Scientist: This site on GroES, a co-chaperonin from Peptoniphilaceae, sets greasy strand residues beside loops rich in charge. A binder has to cover the first while finding room for the second. Here are the target and an 83-residue minibinder.

Target: MNLKPLEDKLVIKKIEKEETTKSGIVLPSSAKEESNMAEVIAIGKGILDDEKKKDEIQVGDKIIFSKYAGSELEVEDEKFTIIKFSDILAVIK

Starting binder: SNLMEFSDEEAREIFESMVRVIRRRIEELEVGEIESVFNMLATLYDFIRLYVEDEELKREFFREFAEVREEYIRRAAEVLANQ

This is the structural model for those sequences.
């Protein structure tokens, strides 16, 4: 599967926590707060061709992005999110 | 329950990056971006709450968050008044 984001878009995969204890006790569903952290999967050509942006982000980087940003999609039972570069608040190196 | 842990130095770098991005968006705010920039503030708030472990650092970051939030409120009011 090969998603190629256009323009200033990125494909990301959200980082989700697992909330099961080693004893098998499942933590309450109310604890499913998301940090809005993700891994960069693909980077749009508009970003790669921009001298100011291209060195700020790489495939494999972890990021923090804005709440509620982006569009969700599922490909072959795997979930991805498409966001704009402008939705990124921090890159975690 | 945190997915990641950050040293105080890492948390400060992340916080400063987020504030810098948000302040730029506030300076360039247009009516169509009011909600999206608010959501960025909410993201910053949650980062401090969830991932800043040192209580003194957390208080420092929340003080700066309050300043950024006030900047946003003033700018949003200006943008709405010019509709």
């Amino acid at each position: 599967m090969n998603l190629k984001p256009l323009e200033d878009k990125l494909v990301i995969k959200k980082i989700e926590k697992e909330e099961t204890t080693k004893s098998g006790i499942v933590l309450p569903s109310s604890a499913k707060e998301e940090s809005n952290m993700a891994e960069v999967i693909a980077i749009g050509k508009g970003i790669l061709d921009d001298e100011k942006k291209k060195d700020e982000i790489q495939v494999g980087d972890k990021i923090i992005f804005s709440k509620y940003a982006g569009s969700e999609l599922e490909v072959e039972d795997e979930k991805f999110t498409i966001i704009k570069f402008s939705d990124i608040l921090a890159v975690i190196k | 329950s945190n997915l990641m842990e950050f040293s105080d130095e890492e948390a400060r770098e992340i916080f400063e990056s987020m504030v810098r991005v948000i302040r730029r968006r506030i300076e360039e705010l247009e009516v169509g971006e009011i909600e999206s920039v608010f959501n960025m503030l909410a993201t910053l708030y949650d980062f401090i709450r969830l991932y800043v472990e040192d209580e003194e650092l957390k208080r420092e970051f929340f003080r700066e968050f309050a300043e950024v939030r006030e900047e946003y409120i003033r700018r949003a009011a200006e943008v709405l008044a010019n509709q």

Colleague: Every structure and binding verdict here is a computed prediction, not a measurement. In the starting model, the binder's opening loop and first two helices lie against the target's M37, I64, L89 and I92. Each step makes one edit to the best design so far and is judged against it.

Scientist: Would F6V strengthen the binder's grip?

Colleague: No, predicted binding stays roughly where it was. In the binder's opening loop, F6 rests against the target's M37 and I92. The shorter valine keeps no lasting contact, so the ring seems dispensable. The edit is not kept.

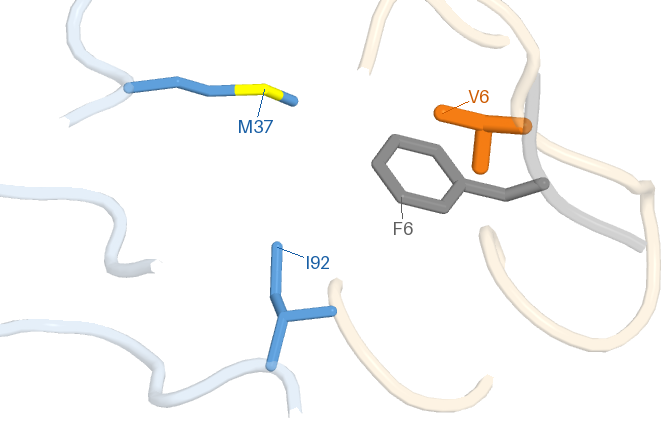
F6V near the target's M37 and I92, with the old side chain in gray, the new one in orange and target residues in blue. These views use one predicted model apiece and draw its polar contacts as dashes; the discussion ignores those that don't recur across predictions.

Scientist: The D46R variant and the best design so far bind about equally. True or false?

Colleague: False; the variant is predicted to bind worse. D46, on the binder's second helix, forms a salt bridge with the target's K67. Arginine finds a salt bridge to the target's E33 and hydrogen bonds to N36 and the E34 backbone, but it brings positive charge against K67, which also loses touch with the binder's A42. Trading attraction for repulsion probably outweighs the new bonds. D46 stays.

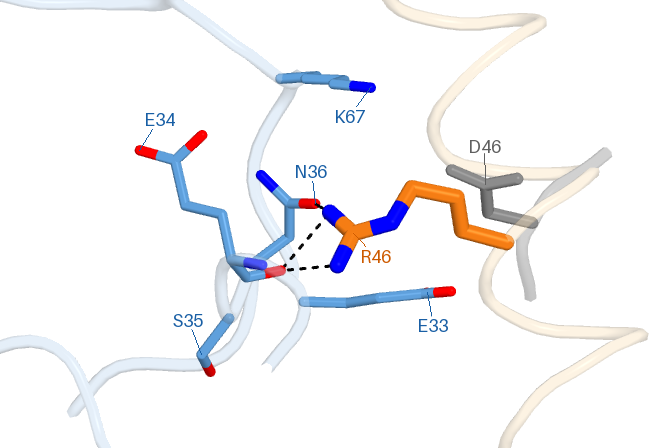
D46R with the target's E33, E34, S35, N36 and K67.

Scientist: Does F47L bind more tightly or more loosely?

Colleague: More loosely, by prediction. F47 on the second helix lies against the target's I64, which leucine only grazes. Elsewhere, the binder's I22 and Y51 gain contacts, but its S17 loses a hydrogen bond, A42 a contact and R49 a salt bridge. A smaller side chain may let the helices seat differently. F47 stays.

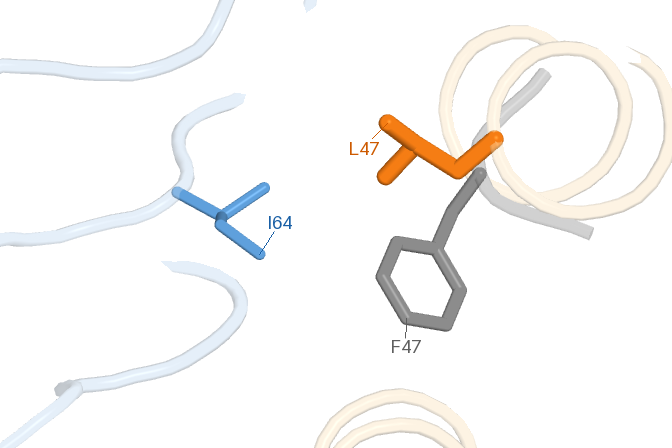
F47L beside the target's I64.

Scientist: With R49Q, does the binder become less sticky toward the target?

Colleague: No, it is modelled as equally sticky. Neutral glutamine gives up the salt bridge between R49, on the second helix, and the target's E33, and gains nothing steady. That charge pair apparently contributes little. The edit is not carried forward.

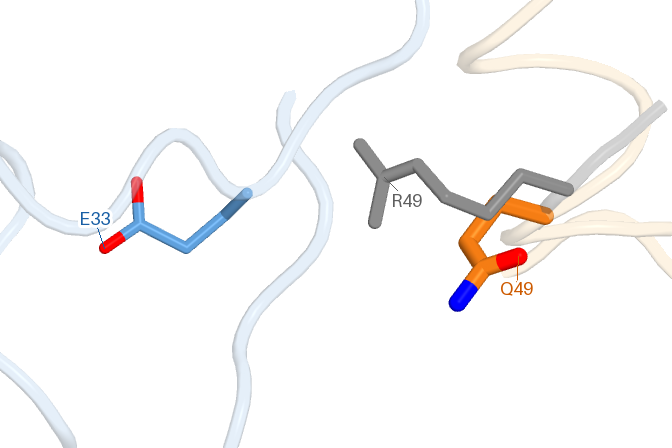
R49Q near the target's E33.

Scientist: Is L50D a favourable edit for binding?

Colleague: Yes, the prediction is favourable. L50, on the second helix, merely brushes the target's E33, whereas aspartate forms a salt bridge with the target's K17. A charge likely suits this polar border better than an underused hydrocarbon, even though the binder's A42 slips away from the target's K67. The L50D variant becomes the best design so far.

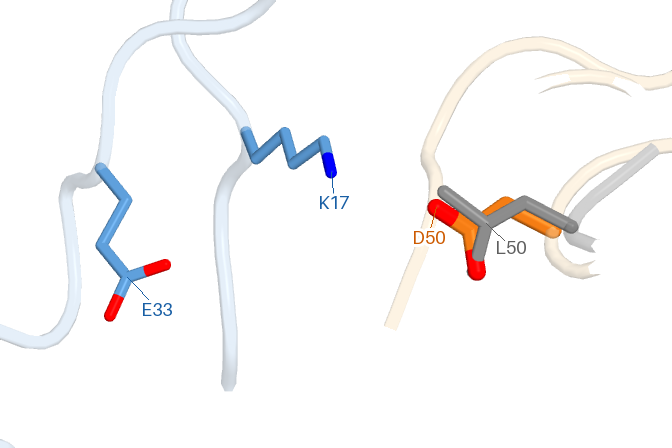
L50D with the target's K17 and E33.

Scientist: If R63A goes into that design, is the complex more or less stable?

Colleague: About equally stable, as computed. Position 63 is on the binder's third helix, and neither arginine nor alanine has a steady contact with the target. The edit is left out.

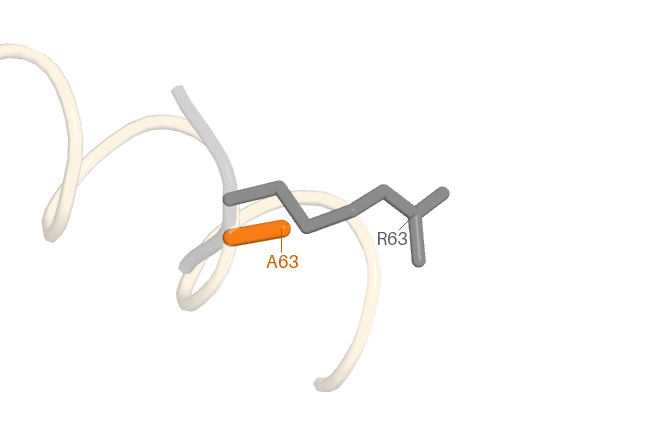
R63A, with no target residue close enough to be drawn.

Scientist: Would N2Q strengthen the grip?

Colleague: No, the expected grip is much the same. N2, in the binder's opening loop, only skims the target's K17, and the longer glutamine finds no regular partner. The neighbouring L3 picks up a contact with the target's I15, to no evident benefit. N2 stays.

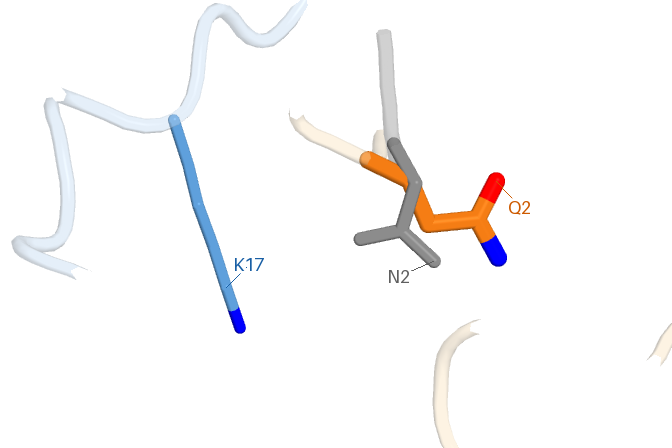
N2Q near the target's K17.

Scientist: The R25L variant binds about as well as the best design so far. True or false?

Colleague: False; its predicted binding is worse. R25, on the binder's first helix, hydrogen bonds to the backbone of the target's S86. Leucine cannot do that and settles on nothing else. The binder's M40 gains contact with the target's S66, but its S17 loses the bond to the target's L89 backbone and its T43 leaves the target's N36. A greasy side chain may be ill suited here, or those wider shifts may matter. R25 stays.

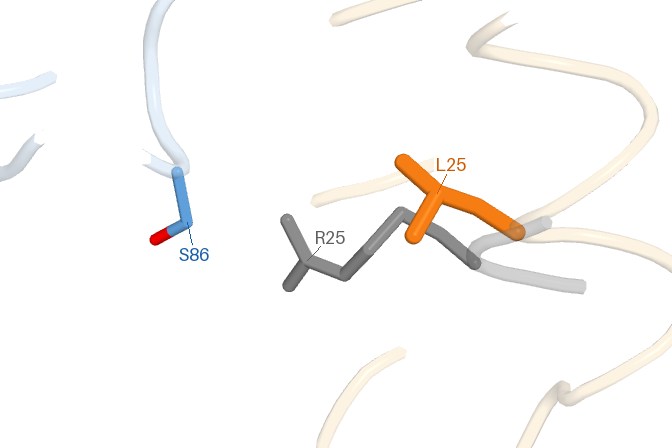
R25L near the target's S86.

Scientist: And L3I: tighter or looser?

Colleague: Neither; it is predicted to bind about as well. In this design, L3 of the opening loop has only a glancing contact with the target's E16, and isoleucine has no consistent one. Little seems to be at stake, and the edit is not kept.

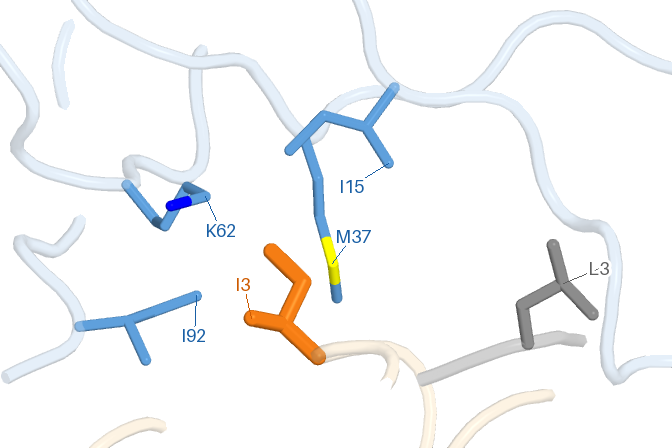
L3I, with the old binder laid onto the new pose, and the target's I15, M37, K62 and I92.

Scientist: Does F47M make the binder less sticky?

Colleague: Yes, less sticky in the model. Methionine keeps phenylalanine's contact with the target's I64 and also reaches M37, while the binder's M40 gains a backbone hydrogen bond with the target's S66. Those contacts don't explain the decline. Perhaps a flexible chain fills this space less well than a flat, rigid ring. F47 stays.

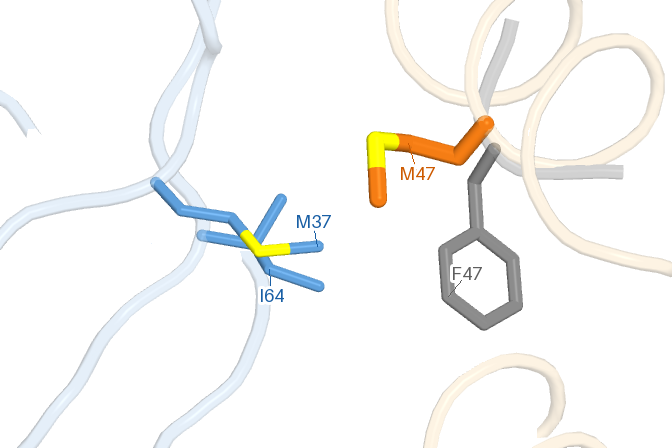
F47M with the target's M37 and I64.

Scientist: Is R25E favourable?

Colleague: It is predicted to be neutral. Glutamate loses arginine's hydrogen bond to the target's S86 backbone and has no steady contact, while the binder's M40 gains a backbone bond with the target's S66. Since leucine loses the same bond and fares worse, that loss alone is an unlikely explanation for R25L. The position may simply prefer a polar side chain of either charge. The edit is not kept.

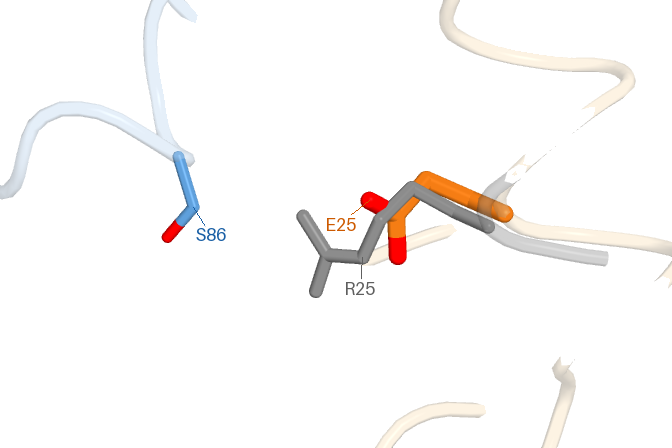
R25E near the target's S86.

Scientist: With F47I, would the complex be more or less stable?

Colleague: Far less stable, by prediction. Isoleucine touches the target's I64 just as phenylalanine does, so the contacts leave the drop unexplained. Branching next to the backbone may sit awkwardly in the binder's second helix. With leucine and methionine also falling short, the ring's shape seems to matter beyond its greasiness. F47 stays.

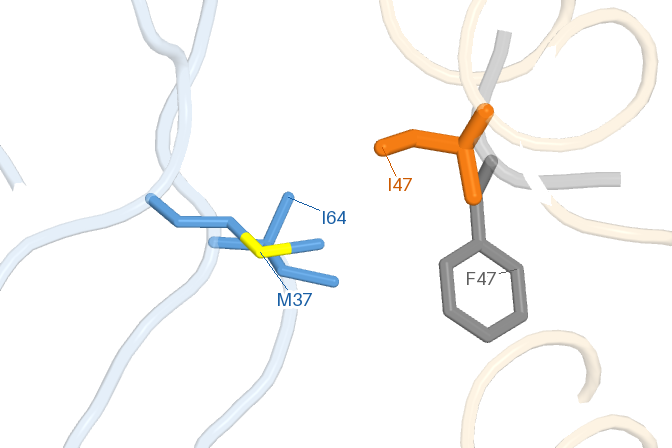
F47I with the target's M37 and I64.

Scientist: Would L3M strengthen the grip?

Colleague: No, modelled binding hardly moves. Leucine's faint touch on the target's E16 disappears, and methionine finds no firm resting place. As with isoleucine, this loop position seems indifferent to which greasy chain it carries. L3 stays.

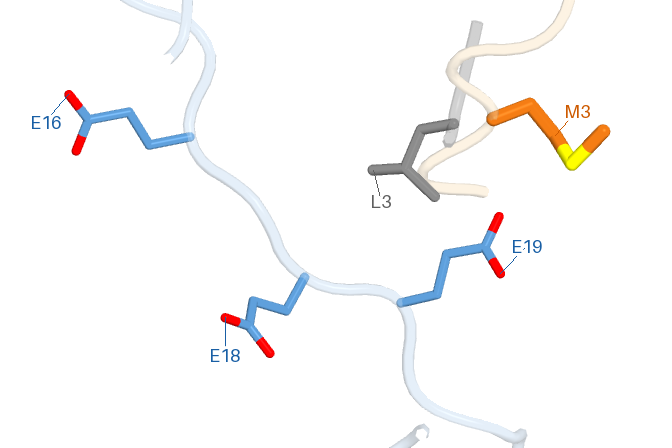
L3M with the target's E16, E18 and E19.

Scientist: The M40Y variant and the best design so far bind about equally. True or false?

Colleague: False; the variant is predicted to bind far worse. M40, on the second helix, leans on the target's L89. Tyrosine keeps that contact, reaches the target's S66 and hydrogen bonds to the S86 backbone, but the binder's S17 loses its bond to the L89 backbone. The bulky ring may wedge the first helix out of place, so added contacts need not mean a better fit. M40 stays.

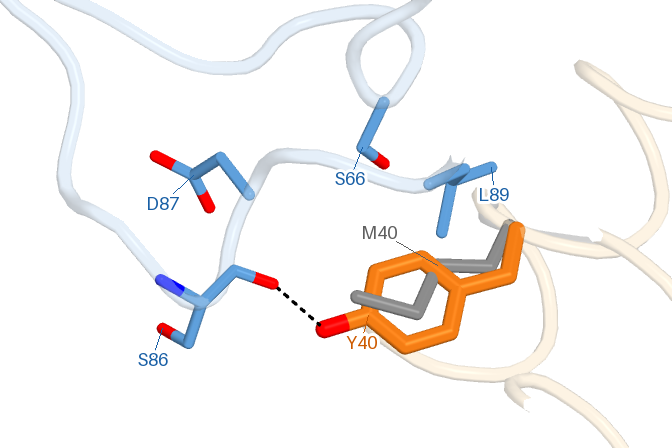
M40Y with the target's S66, S86, D87 and L89.

Scientist: Does M18A bind more tightly or more loosely?

Colleague: Neither, according to the prediction. M18, on the first helix, nestles against the target's I64 and L89. Alanine gives that up but makes a backbone-to-backbone hydrogen bond with L89, while the binder's I14 reaches the target's I64 and its I22 reaches L89. The neighbours appear to compensate for the missing bulk. The edit is not carried forward.

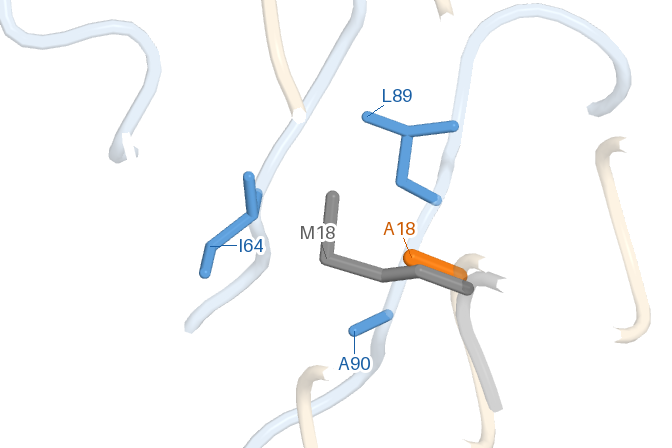
M18A with the target's I64, L89 and A90.

Scientist: With S17Q, does the binder become less sticky?

Colleague: No, it is predicted to become stickier. S17, on the first helix, hydrogen bonds to the backbone of the target's L89. Glutamine instead lies along the target's A90 and bonds to the V91 backbone, and the binder's L3 now rests against the target's I15 and E16. The longer side chain plausibly covers more of the strand while still satisfying a backbone group. S17Q joins L50D in the best design so far.

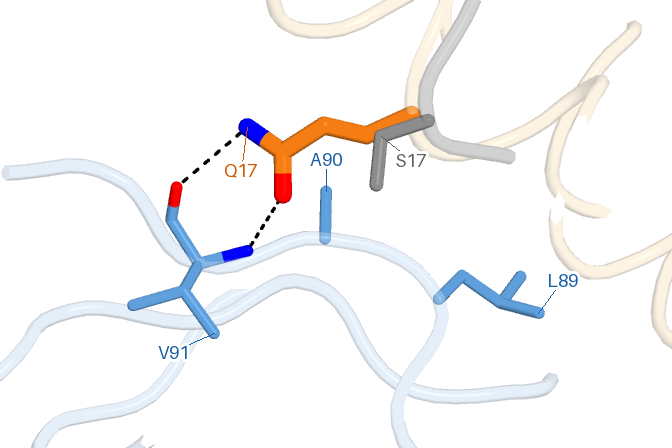
S17Q with the target's L89, A90 and V91.

Scientist: Is M18W a favourable edit?

Colleague: No, the prediction is strongly unfavourable. Methionine fits against the target's I64 and L89, but with tryptophan the model cannot place the binder reliably, so there are no new contacts to trust. Given that alanine is tolerated, the large ring probably lacks room. M18 stays.

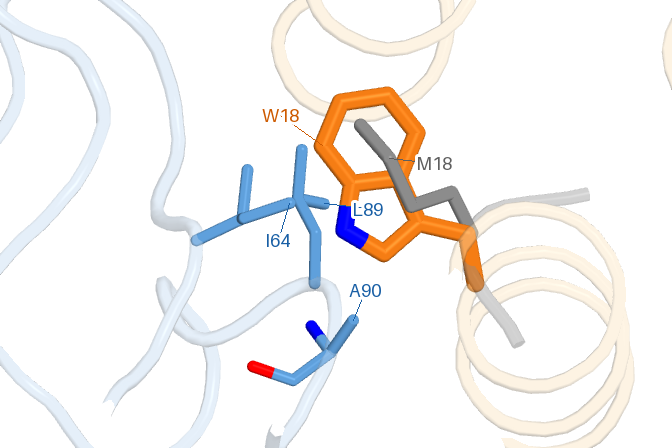
M18W with the target's I64, L89 and A90.

Scientist: If F65Y goes in, is the complex more or less stable?

Colleague: Its computed stability is about the same. The edit adds a hydroxyl to a ring on the binder's third helix, and neither version engages the target steadily. It is not kept.

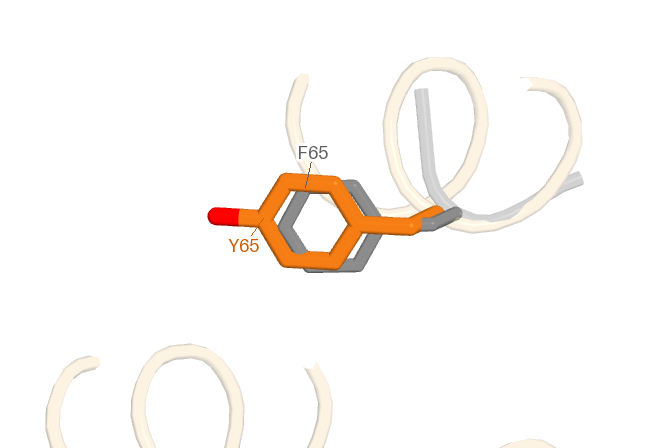
F65Y, with no target residue close enough to be drawn.

Scientist: Would A66G strengthen the grip?

Colleague: No, predicted binding stays about level. Neither alanine nor glycine at this third-helix position holds a contact with the target. Glycine tends to loosen helices, and the binder's L3 does lose touch with the target's E16, but no cost is apparent. A66 stays.

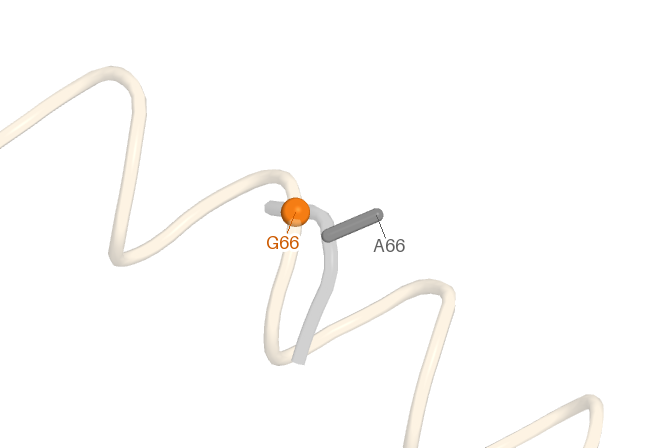
A66G, with no target residue close enough to be drawn.

Scientist: Which design is best overall?

Colleague: The one carrying L50D and S17Q. It is predicted to bind better than the starting design, and its modelled interface is confident.

Final binder: SNLMEFSDEEAREIFEQMVRVIRRRIEELEVGEIESVFNMLATLYDFIRDYVEDEELKREFFREFAEVREEYIRRAAEVLANQ

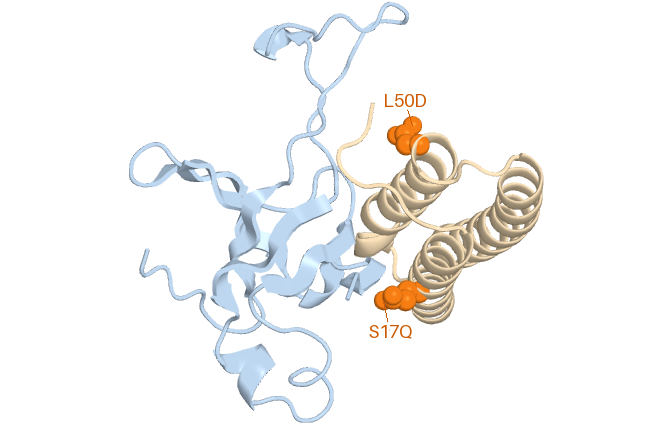
The whole final complex, with the target in pale blue, the binder in pale orange and the side chains that differ from the start as orange spheres.

Scientist: So what does this target want from a binder?

Colleague: The predictions favor a well-fitted greasy centre over the target's I64 and L89. That means phenylalanine at binder position 47, where leucine, methionine and especially isoleucine do worse. It also means methionine rather than tyrosine at 40, and methionine or alanine rather than tryptophan at 18. The binder's I14, V21, N39, T43 and Y51 also line the interface, though no step tests them.

Around that centre, the predictions favor polar groups matched to the target: aspartate at binder position 46 for the target's K67, aspartate at 50 for its K17, and glutamine at 17 for its V91 backbone. Binder position 25 takes arginine or glutamate better than leucine. The edits tried in the opening loop, at 49 and on the third helix make little predicted difference. What to avoid is positive charge beside the target's K67, loss of the ring at binder position 47, and bulky aromatics at 18 or 40.